Researcher: The target is an ester cyclase from Chloroflexota: MPKIQAVVQQVLAAWNSHDPARVAAHYTEDCRIVDVAIAQPPVGRAGVQRMFEAYYHAFPDLEIKPDVIITEGNRVAVFWTAHATHQGAILNIPPSGKTVTVRGVNYLMLHDGKVCETLTIWDVAAMLRNLGLLPDL

The starting binder is a nanobody: QVQLVESGGGLVQAGGSLRLSCTASGRTFSLVNMAWFRQAPGKEREFLATVFWAVDKTYYMDSVKGRFTISRDKGKNTVYLQMDSLKPEDTAVYYCTAATLGSVFDGYWGQGTQVTVSS

Folding the sequences together gives this model.
Amino acid sequence: MPKIQAVVQQVLAAWNSHDPARVAAHYTEDCRIVDVAIAQPPVGRAGVQRMFEAYYHAFPDLEIKPDVIITEGNRVAVFWTAHATHQGAILNIPPSGKTVTVRGVNYLMLHDGKVCETLTIWDVAAMLRNLGLLPDL
Amino acid sequence: QVQLVESGGGLVQAGGSLRLSCTASGRTFSLVNMAWFRQAPGKEREFLATVFWAVDKTYYMDSVKGRFTISRDKGKNTVYLQMDSLKPEDTAVYYCTAATLGSVFDGYWGQGTQVTVSS
């Protein structure tokens, strides 16, 4: 559907805007959120805003490049590569100044042009390895 | 799910020492790091030190470097904070934290242990 592809492009642009409120506006108020790196994920639009505040704090130059986008009906899988510099704390991991390149995928379910459900799966170990916090393979 | 239990707090005179311990239990196989924070009355929670689990790295805030030493015993899933040359300004609740691969952005926290340094 042309409409769904336009919505996806708008969401991707928001992810790279470094404006957490702009990102959150693409999500429903009660959006269900799952991320493999968060044990107790937040809820809804407010939750999305807090997540992106944390991402942009840790990685002020974060850039997310879509690699492959698959759509079926109201469901989207966005495979991406992220590039960033670790300039802010990630909870109890102090900033390192090191660069990070990681790959991941976002599942998105759309309702009336907004994301109502998302699952983020990404290579947390690669991030930690880039930061020098895990051994090389 | 990781549970953290701190111990070793108490009352000590200025110039004295204390050793805090924190033991992690539960799903600990993917521990990334353990760290210490403190919170004095009316203040925000303050990061102090961290030790990473898979690599032998530590990091300290400047305010405690040279007086506080973080260490770990991987066999016991335990982190320690040796606090020397204590000052009344070190009076706070001390919290242990841990991150795993599944909790890098939200972590796990202990209940805290009170440290009181008398002048």

How does it sit, numbering each chain sequentially?

Modeller: All structures and outcomes here are computed, not measured. The binder's CDR3 loop pairs backbone to backbone with target residues Ala37 to Ala39. In CDR1, Asn33 hydrogen-bonds to target Asn92, while CDR2 covers the target's nonpolar Ile93, Pro94, Leu133 and Leu134.

Researcher: The first round combines Phe52Ile and Ala54Ser in CDR2. Phe52 rests on target Ile93 and Leu133, and Ala54 on target Leu134. Is the variant predicted to outperform the parent, meaning the best design so far?

Modeller: No, it underperforms. Ile52 keeps both contacts and Ser54 hydrogen-bonds to the target's Leu133 backbone, but binder Val55 leaves that leucine and binder Lys57 loses its bond to target Gly132. Either replacement could be responsible.

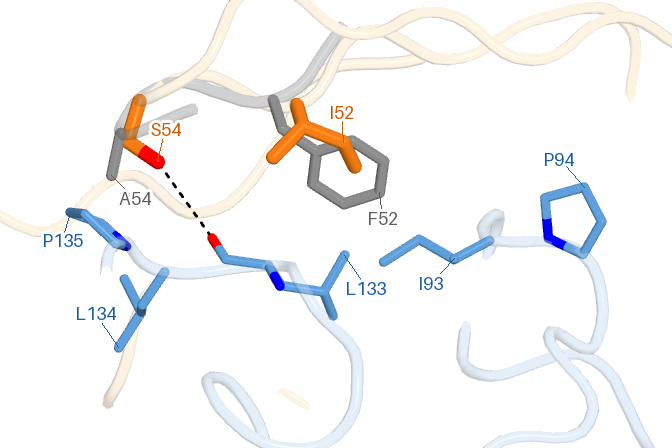
Phe52Ile and Ala54Ser near target Ile93, Leu133 and Leu134, with old side chains gray, new ones orange and target residues blue. Throughout, dashed lines are the polar contacts of just the one model drawn; a bond that most other predictions lack is treated as absent in the text.

Researcher: With Phe52Ile alone, replacing that same ring, is predicted binding stronger or weaker?

Modeller: Weaker. Ile52 touches target Leu133 but misses Ile93, and neighbouring contacts shift. Isoleucine's shape probably matches this patch less well than phenylalanine's.

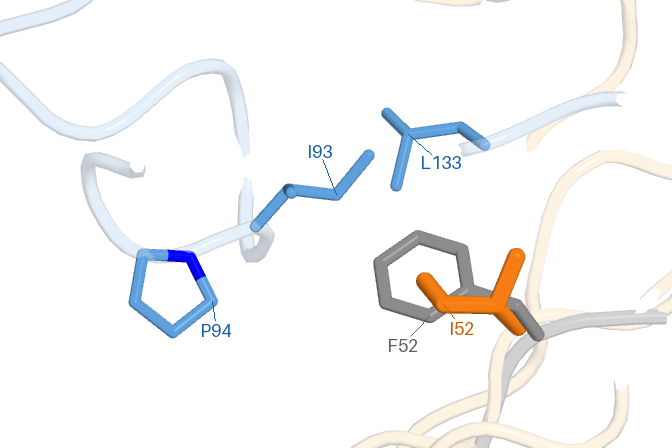
Phe52Ile beside target Ile93, Pro94 and Leu133.

Researcher: Gly102Asp changes a CDR3 residue whose backbone bonds to target Ile38 and Ala39. Does it undermine the parent's modelled binding?

Modeller: No, it keeps pace, and the parent stays. Both bonds survive, presumably because they run through the backbone and aspartate leaves it in place.

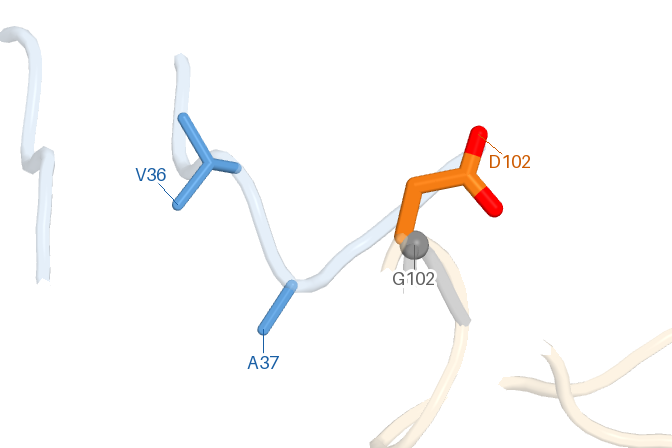
Gly102Asp beside target Val36 and Ala37.

Researcher: Tyr59Ile replaces a CDR2 ring lying against target Pro94. Is that neutral for predicted binding?

Modeller: No, it's beneficial, and Ile59 is carried forward. It makes no stable target contact here, and binder Lys57 loses its bond to target Gly132, so the contacts don't explain the gain.

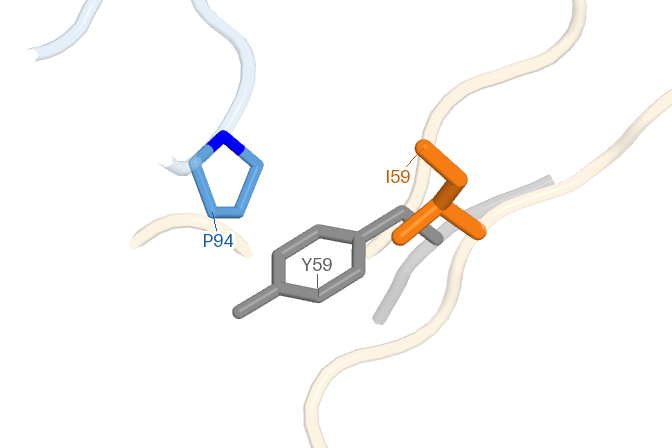
Tyr59Ile beside target Pro94.

Researcher: Binder Asp106, in CDR3, touches target Ile38 and hydrogen-bonds to the backbone of Ala39 and Gln40. Is Asp106Val expected to outperform the new parent?

Modeller: No, it falls far short. Valine still touches target Ile38 but loses the bonds, suggesting that nonpolar contact cannot substitute for a well-placed carboxylate accepting hydrogen bonds from backbone amides.

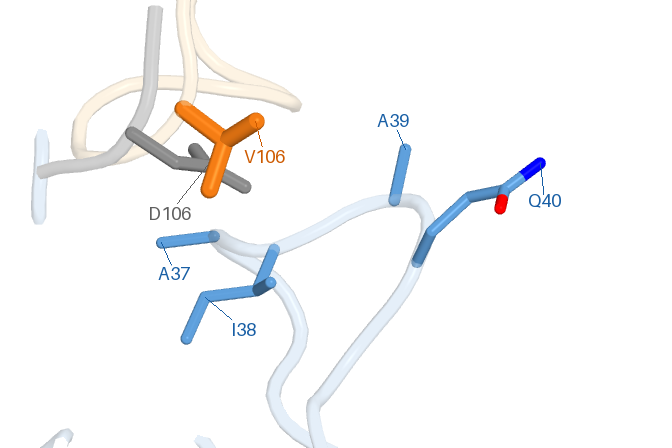
Asp106Val beside target Ile38, Ala39 and Gln40.

Researcher: Also in CDR3, Thr97Leu comes with Gly102Phe. Thr97 only brushes target Asn92, while Gly102 pairs with target Ile38 and Ala39. Is computed binding stronger or weaker?

Modeller: Weaker. Leu97 meets target Leu91, but Phe102 loses the backbone pairing. A bulky ring may fit poorly there, though the two effects can't be separated.

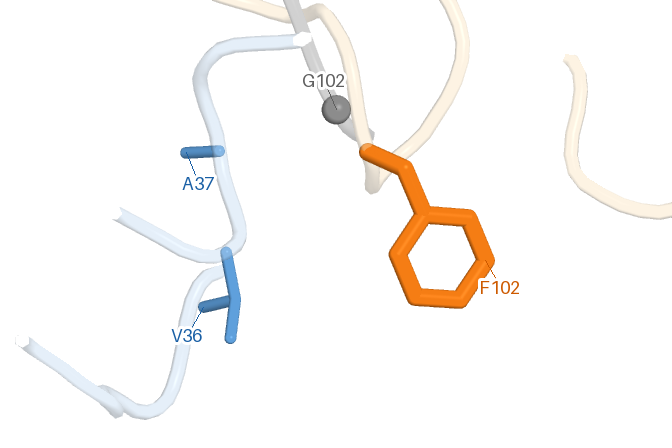
Gly102Phe beside target Val36 and Ala37.

Researcher: Asp106Glu lengthens the side chain bonded to target Ala39 and Gln40. Does that undermine predicted binding?

Modeller: Yes. Glutamate keeps the charge but loses those bonds, merely grazing target Ile38, Gln40 and Leu91. Its extra carbon probably puts the carboxylate out of position.

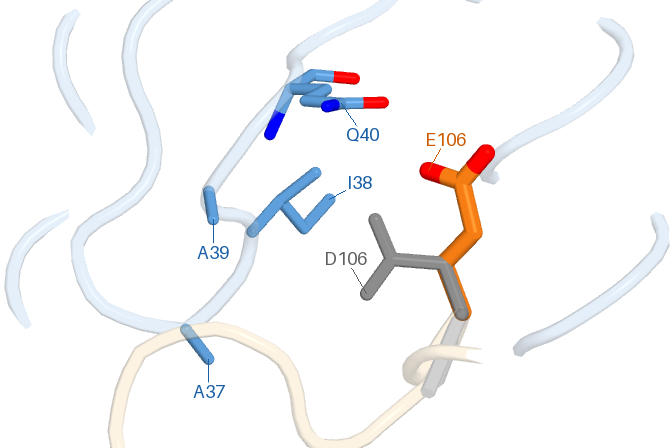
Asp106Glu beside target Ile38, Ala39 and Gln40.

Researcher: Ala54Ser in CDR2 and Ala99Asn in CDR3 replace alanines touching target Leu134 and Leu91, respectively. Is the pair neutral for modelled binding?

Modeller: No, it helps, and both join the parent. Ser54 only skims target Leu134 and Pro135. Asn99 keeps target Leu91 and hydrogen-bonds to Asn92, while binder Ser103 gains a backbone bond to target Ala37. The new bonds may explain the gain, but neither replacement is isolated.

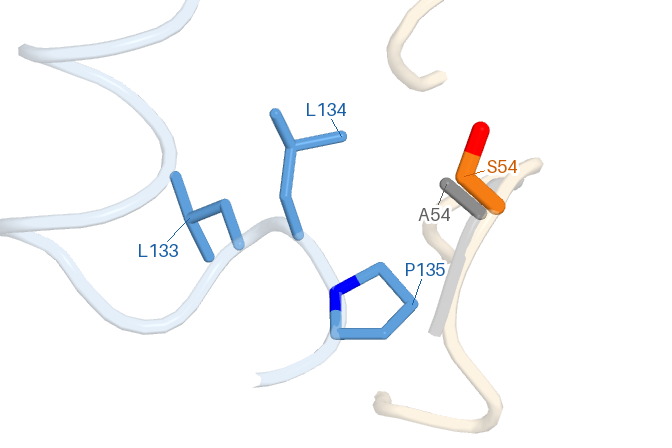
Ala54Ser beside target Leu133, Leu134 and Pro135.

Researcher: Phe52Tyr adds a hydroxyl to the ring on target Ile93 and Leu133. Is it predicted to beat this parent?

Modeller: No, it does far worse. Tyr52 retains only target Leu133, and binder Ser103 and Val104 lose contacts with target Ala37. The nonpolar patch may have trouble accommodating the hydroxyl.

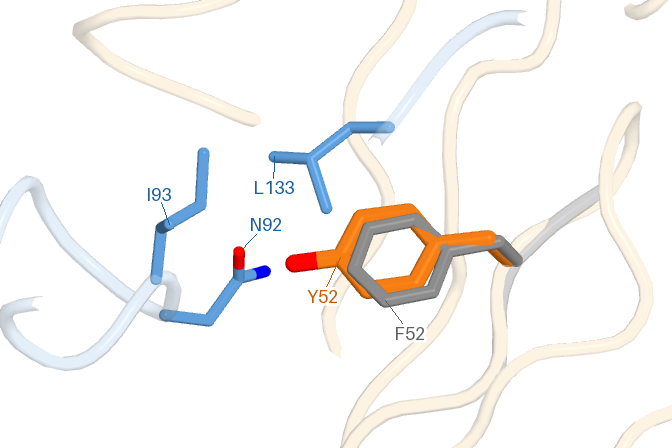
Phe52Tyr beside target Asn92, Ile93 and Leu133.

Researcher: Phe52Leu replaces that ring too, alongside Thr97Ser, where threonine scarcely reaches target Asn92. Is predicted binding stronger or weaker?

Modeller: Much weaker. Ser97 hydrogen-bonds to target Asn92, but Leu52 misses target Ile93, and binder Val55 comes off target Leu133 and Leu134. Looser CDR2 packing is a plausible cause, though either replacement may contribute.

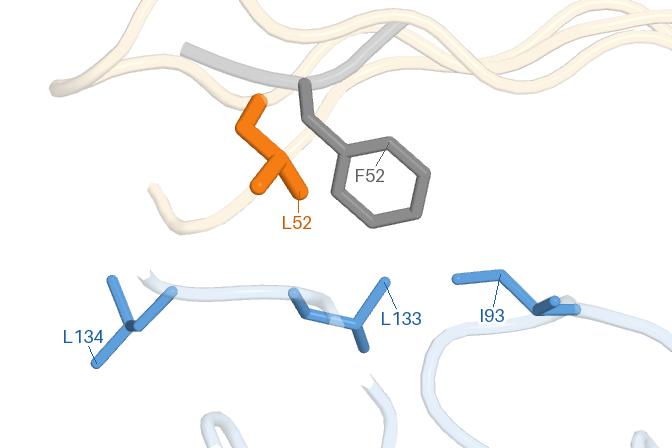
Phe52Leu beside target Ile93, Leu133 and Leu134.

Researcher: Binder Asn99 touches target Leu91 and bonds to Asn92. Does Asn99Gln undermine the parent's expected binding?

Modeller: No, it builds on it and is kept. Gln99 hydrogen-bonds to the target backbone at Ile90 and Asn92 and lies against Leu91, Asn92 and Ile93. Binder Asn33 also shifts its bond from target Leu91 to Asn92. The extra reach seems to seat the amide better along this loop.

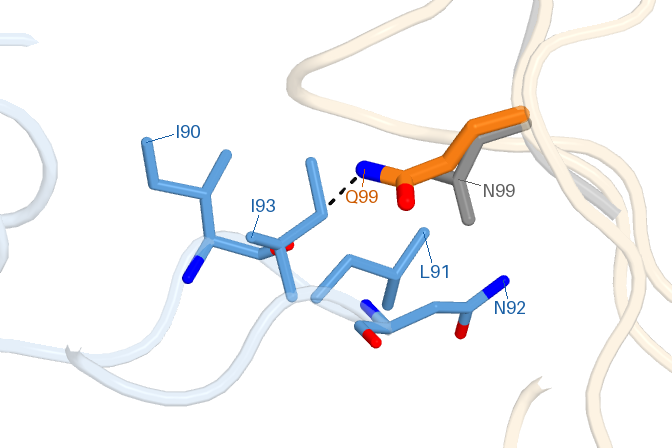
Asn99Gln beside target Ile90, Leu91, Asn92 and Ile93.

Researcher: Take Val104Trp with Asp106Ile in CDR3. Val104 pairs with target Ala37 and touches Val124, while Asp106 bonds to target Ala39 and Gln40. Is the predicted effect neutral?

Modeller: No, it's highly detrimental. Trp104 reaches target Ile90, Ile93, Met127 and Leu128, but Ile106 loses aspartate's bonds, and binder Phe105 loses its hold on target Ala37 and Trp122. The added nonpolar contact apparently can't offset those losses.

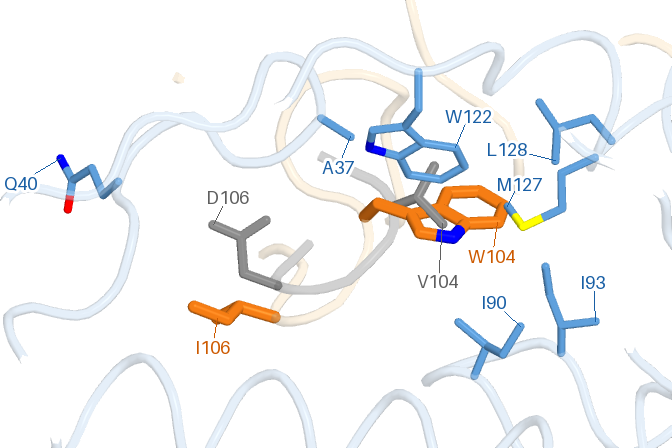
Val104Trp and Asp106Ile among target Ala37, Gln40, Ile90, Trp122 and Met127.

Researcher: Leu31Ile changes a CDR1 residue with no lasting target contact. Does the variant outperform the parent in the predictions?

Modeller: No, it underperforms badly. Ile31 has no lasting contact either, and the small shifts around target Asn92 don't explain so large a drop. Branching nearer the backbone might disturb the loop's shape.

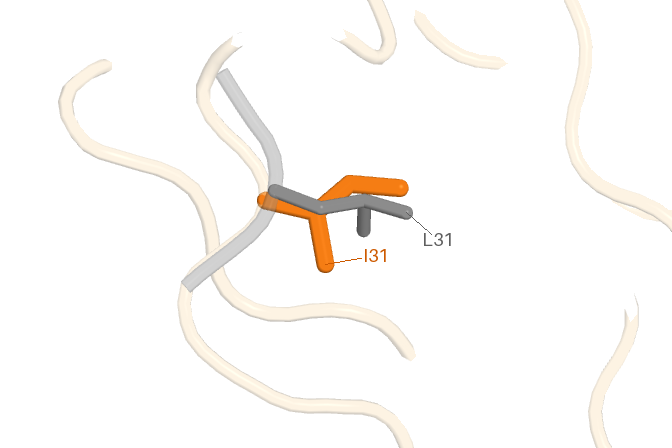
Leu31Ile, with no target residue close enough to draw.

Researcher: Ser54Pro and Ser103Pro put prolines into CDR2 and CDR3. Ser54 lies against target Pro135, and Ser103 just grazes target Ala37 and Ala39. Is modelled binding stronger or weaker?

Modeller: Far weaker. The variant can't be placed reliably on the target, so there are no new contacts to interpret. Proline restricts the backbone and lacks an amide hydrogen, which might distort either loop.

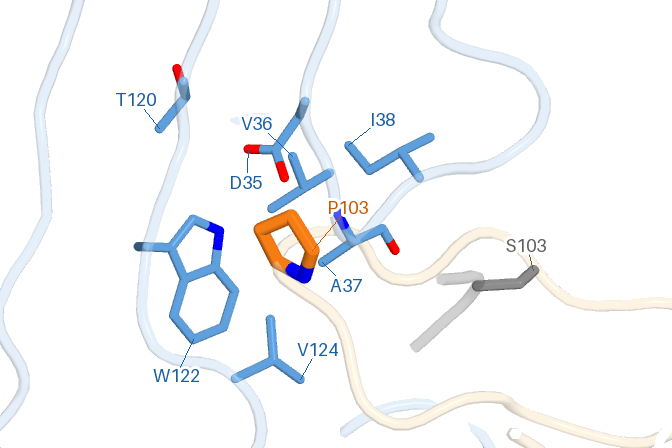
Ser103Pro, with the variant laid onto the parent's pose, near target Val36, Ala37, Ile38 and Trp122.

Researcher: Binder Asn33, in CDR1, sits against target Asn92 and hydrogen-bonds to it. Does Asn33Arg undermine the parent's predicted binding?

Modeller: Yes, severely. Arg33 bonds to the target's Leu91 backbone instead, binder Ala35 and Thr50 lose target Asn92, and binder Phe47 leaves target Pro94. Despite new contacts elsewhere, arginine is probably too large for this cluster.

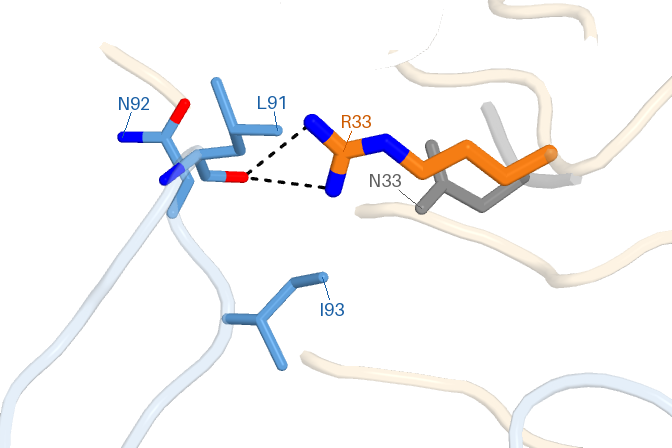
Asn33Arg beside target Leu91, Asn92 and Ile93.

Researcher: Phe52Leu now comes with Phe105Leu. Phe52 bridges target Ile93 and Leu133. Phe105, in CDR3, pairs with the backbone of target Ala37 and nestles among target Ile38, Tyr55, Ile90 and Trp122. Is the combination neutral for computed binding?

Modeller: No, it's detrimental. Leu52 again misses target Ile93. Leu105 keeps the backbone bond and touches target Ala37, Ile38 and Trp122, but no longer reaches Tyr55 or Ile90. The leucines probably fill less of the space the rings occupy, though their effects can't be told apart.

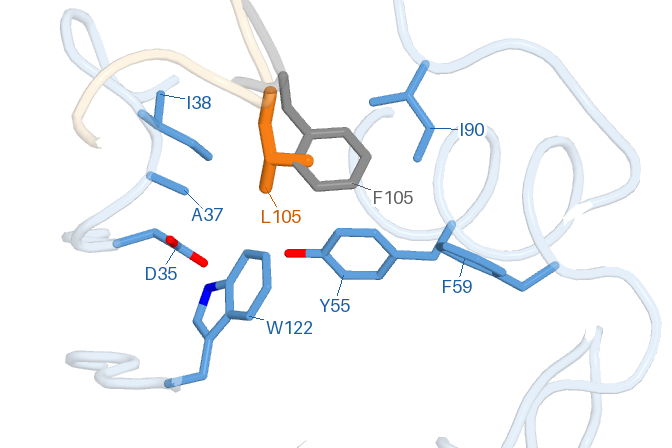
Phe105Leu among target Ala37, Ile38, Tyr55, Ile90 and Trp122.

Researcher: Val104Ile adds a carbon to the residue that pairs with target Ala37 and touches Val124. Is it expected to outperform the parent?

Modeller: No, it's on par, so Val104 stays. Ile104 keeps both contacts and also reaches target Leu128. There seems to be room beside this helix for a slightly larger side chain, with no clear reward for filling it.

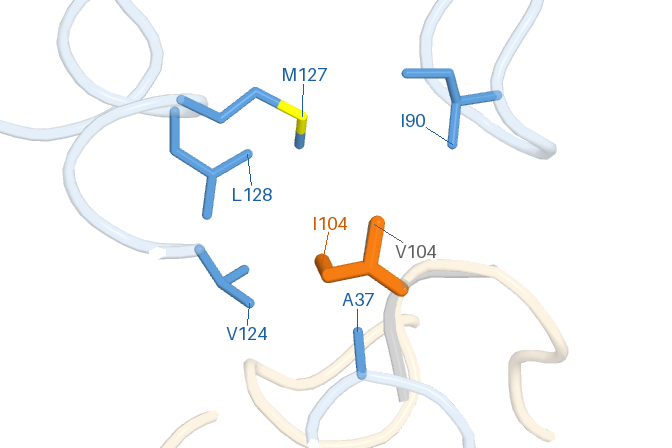
Val104Ile beside target Ala37, Val124 and Leu128.

Researcher: Phe52Asn swaps the ring on target Ile93 and Leu133 for an amide. Is predicted binding stronger or weaker?

Modeller: Much weaker. Asn52 touches target Leu133 and hydrogen-bonds to its backbone, but loses Ile93. Binder Asn33, Phe47 and Ser54 also lose packing against the target. A small polar group probably covers this nonpolar patch poorly, even with the new bond.

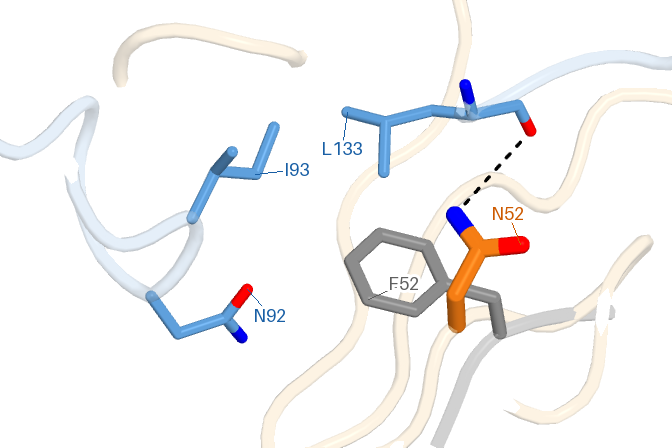
Phe52Asn beside target Asn92, Ile93 and Leu133.

Researcher: Which design comes out best overall?

Modeller: The one carrying Ala54Ser, Tyr59Ile and Ala99Gln, the last reached by way of asparagine. It is predicted to bind far better than the starting design, and its interface is modelled with confidence.

Its sequence is: QVQLVESGGGLVQAGGSLRLSCTASGRTFSLVNMAWFRQAPGKEREFLATVFWSVDKTIYMDSVKGRFTISRDKGKNTVYLQMDSLKPEDTAVYYCTAQTLGSVFDGYWGQGTQVTVSS

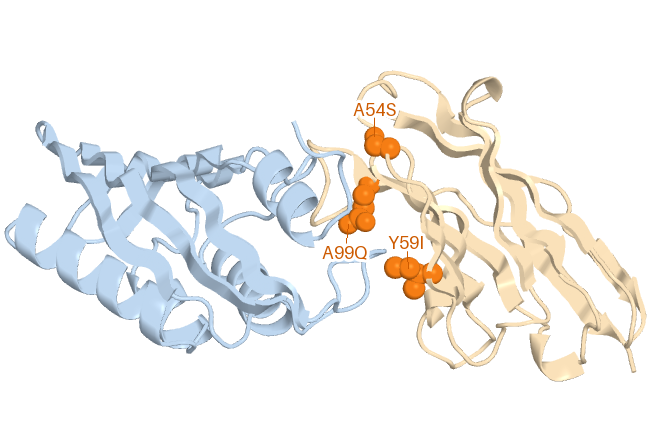
The whole final complex, with the target pale blue, the binder pale orange and the side chains that differ from the start as orange spheres.

Researcher: What does this target want from a binder?

Modeller: The predictions favor a CDR3 that pairs with the target backbone from Ala37 to Ala39, through binder Gly102, Val104 and Phe105. Position 102 tolerates aspartate, and 104 tolerates isoleucine. Binder Asp106 appears to have the length and chemistry to bond to the backbone of target Ala39 and Gln40, which neither valine nor glutamate reproduces. Binder Phe105 fills a nonpolar pocket, though its value is never tested alone.

Along the target loop from Ile90 to Ile93, they favor neutral amides of suitable reach: asparagine at binder position 33 and glutamine at 99. Over target Ile93 and Leu133, they favor phenylalanine at binder position 52, where every variant with another residue does worse. Isoleucine is preferred to tyrosine at binder position 59, beside target Pro94, for unclear reasons, and binder Ser54 is kept without evidence that it helps alone.

They argue against arginine at binder position 33 and, less certainly because these come paired with other replacements, bulky rings at 102 or 104 and prolines at 54 or 103. They also favor keeping binder Leu31, where even a conservative replacement is costly despite the lack of any lasting target contact.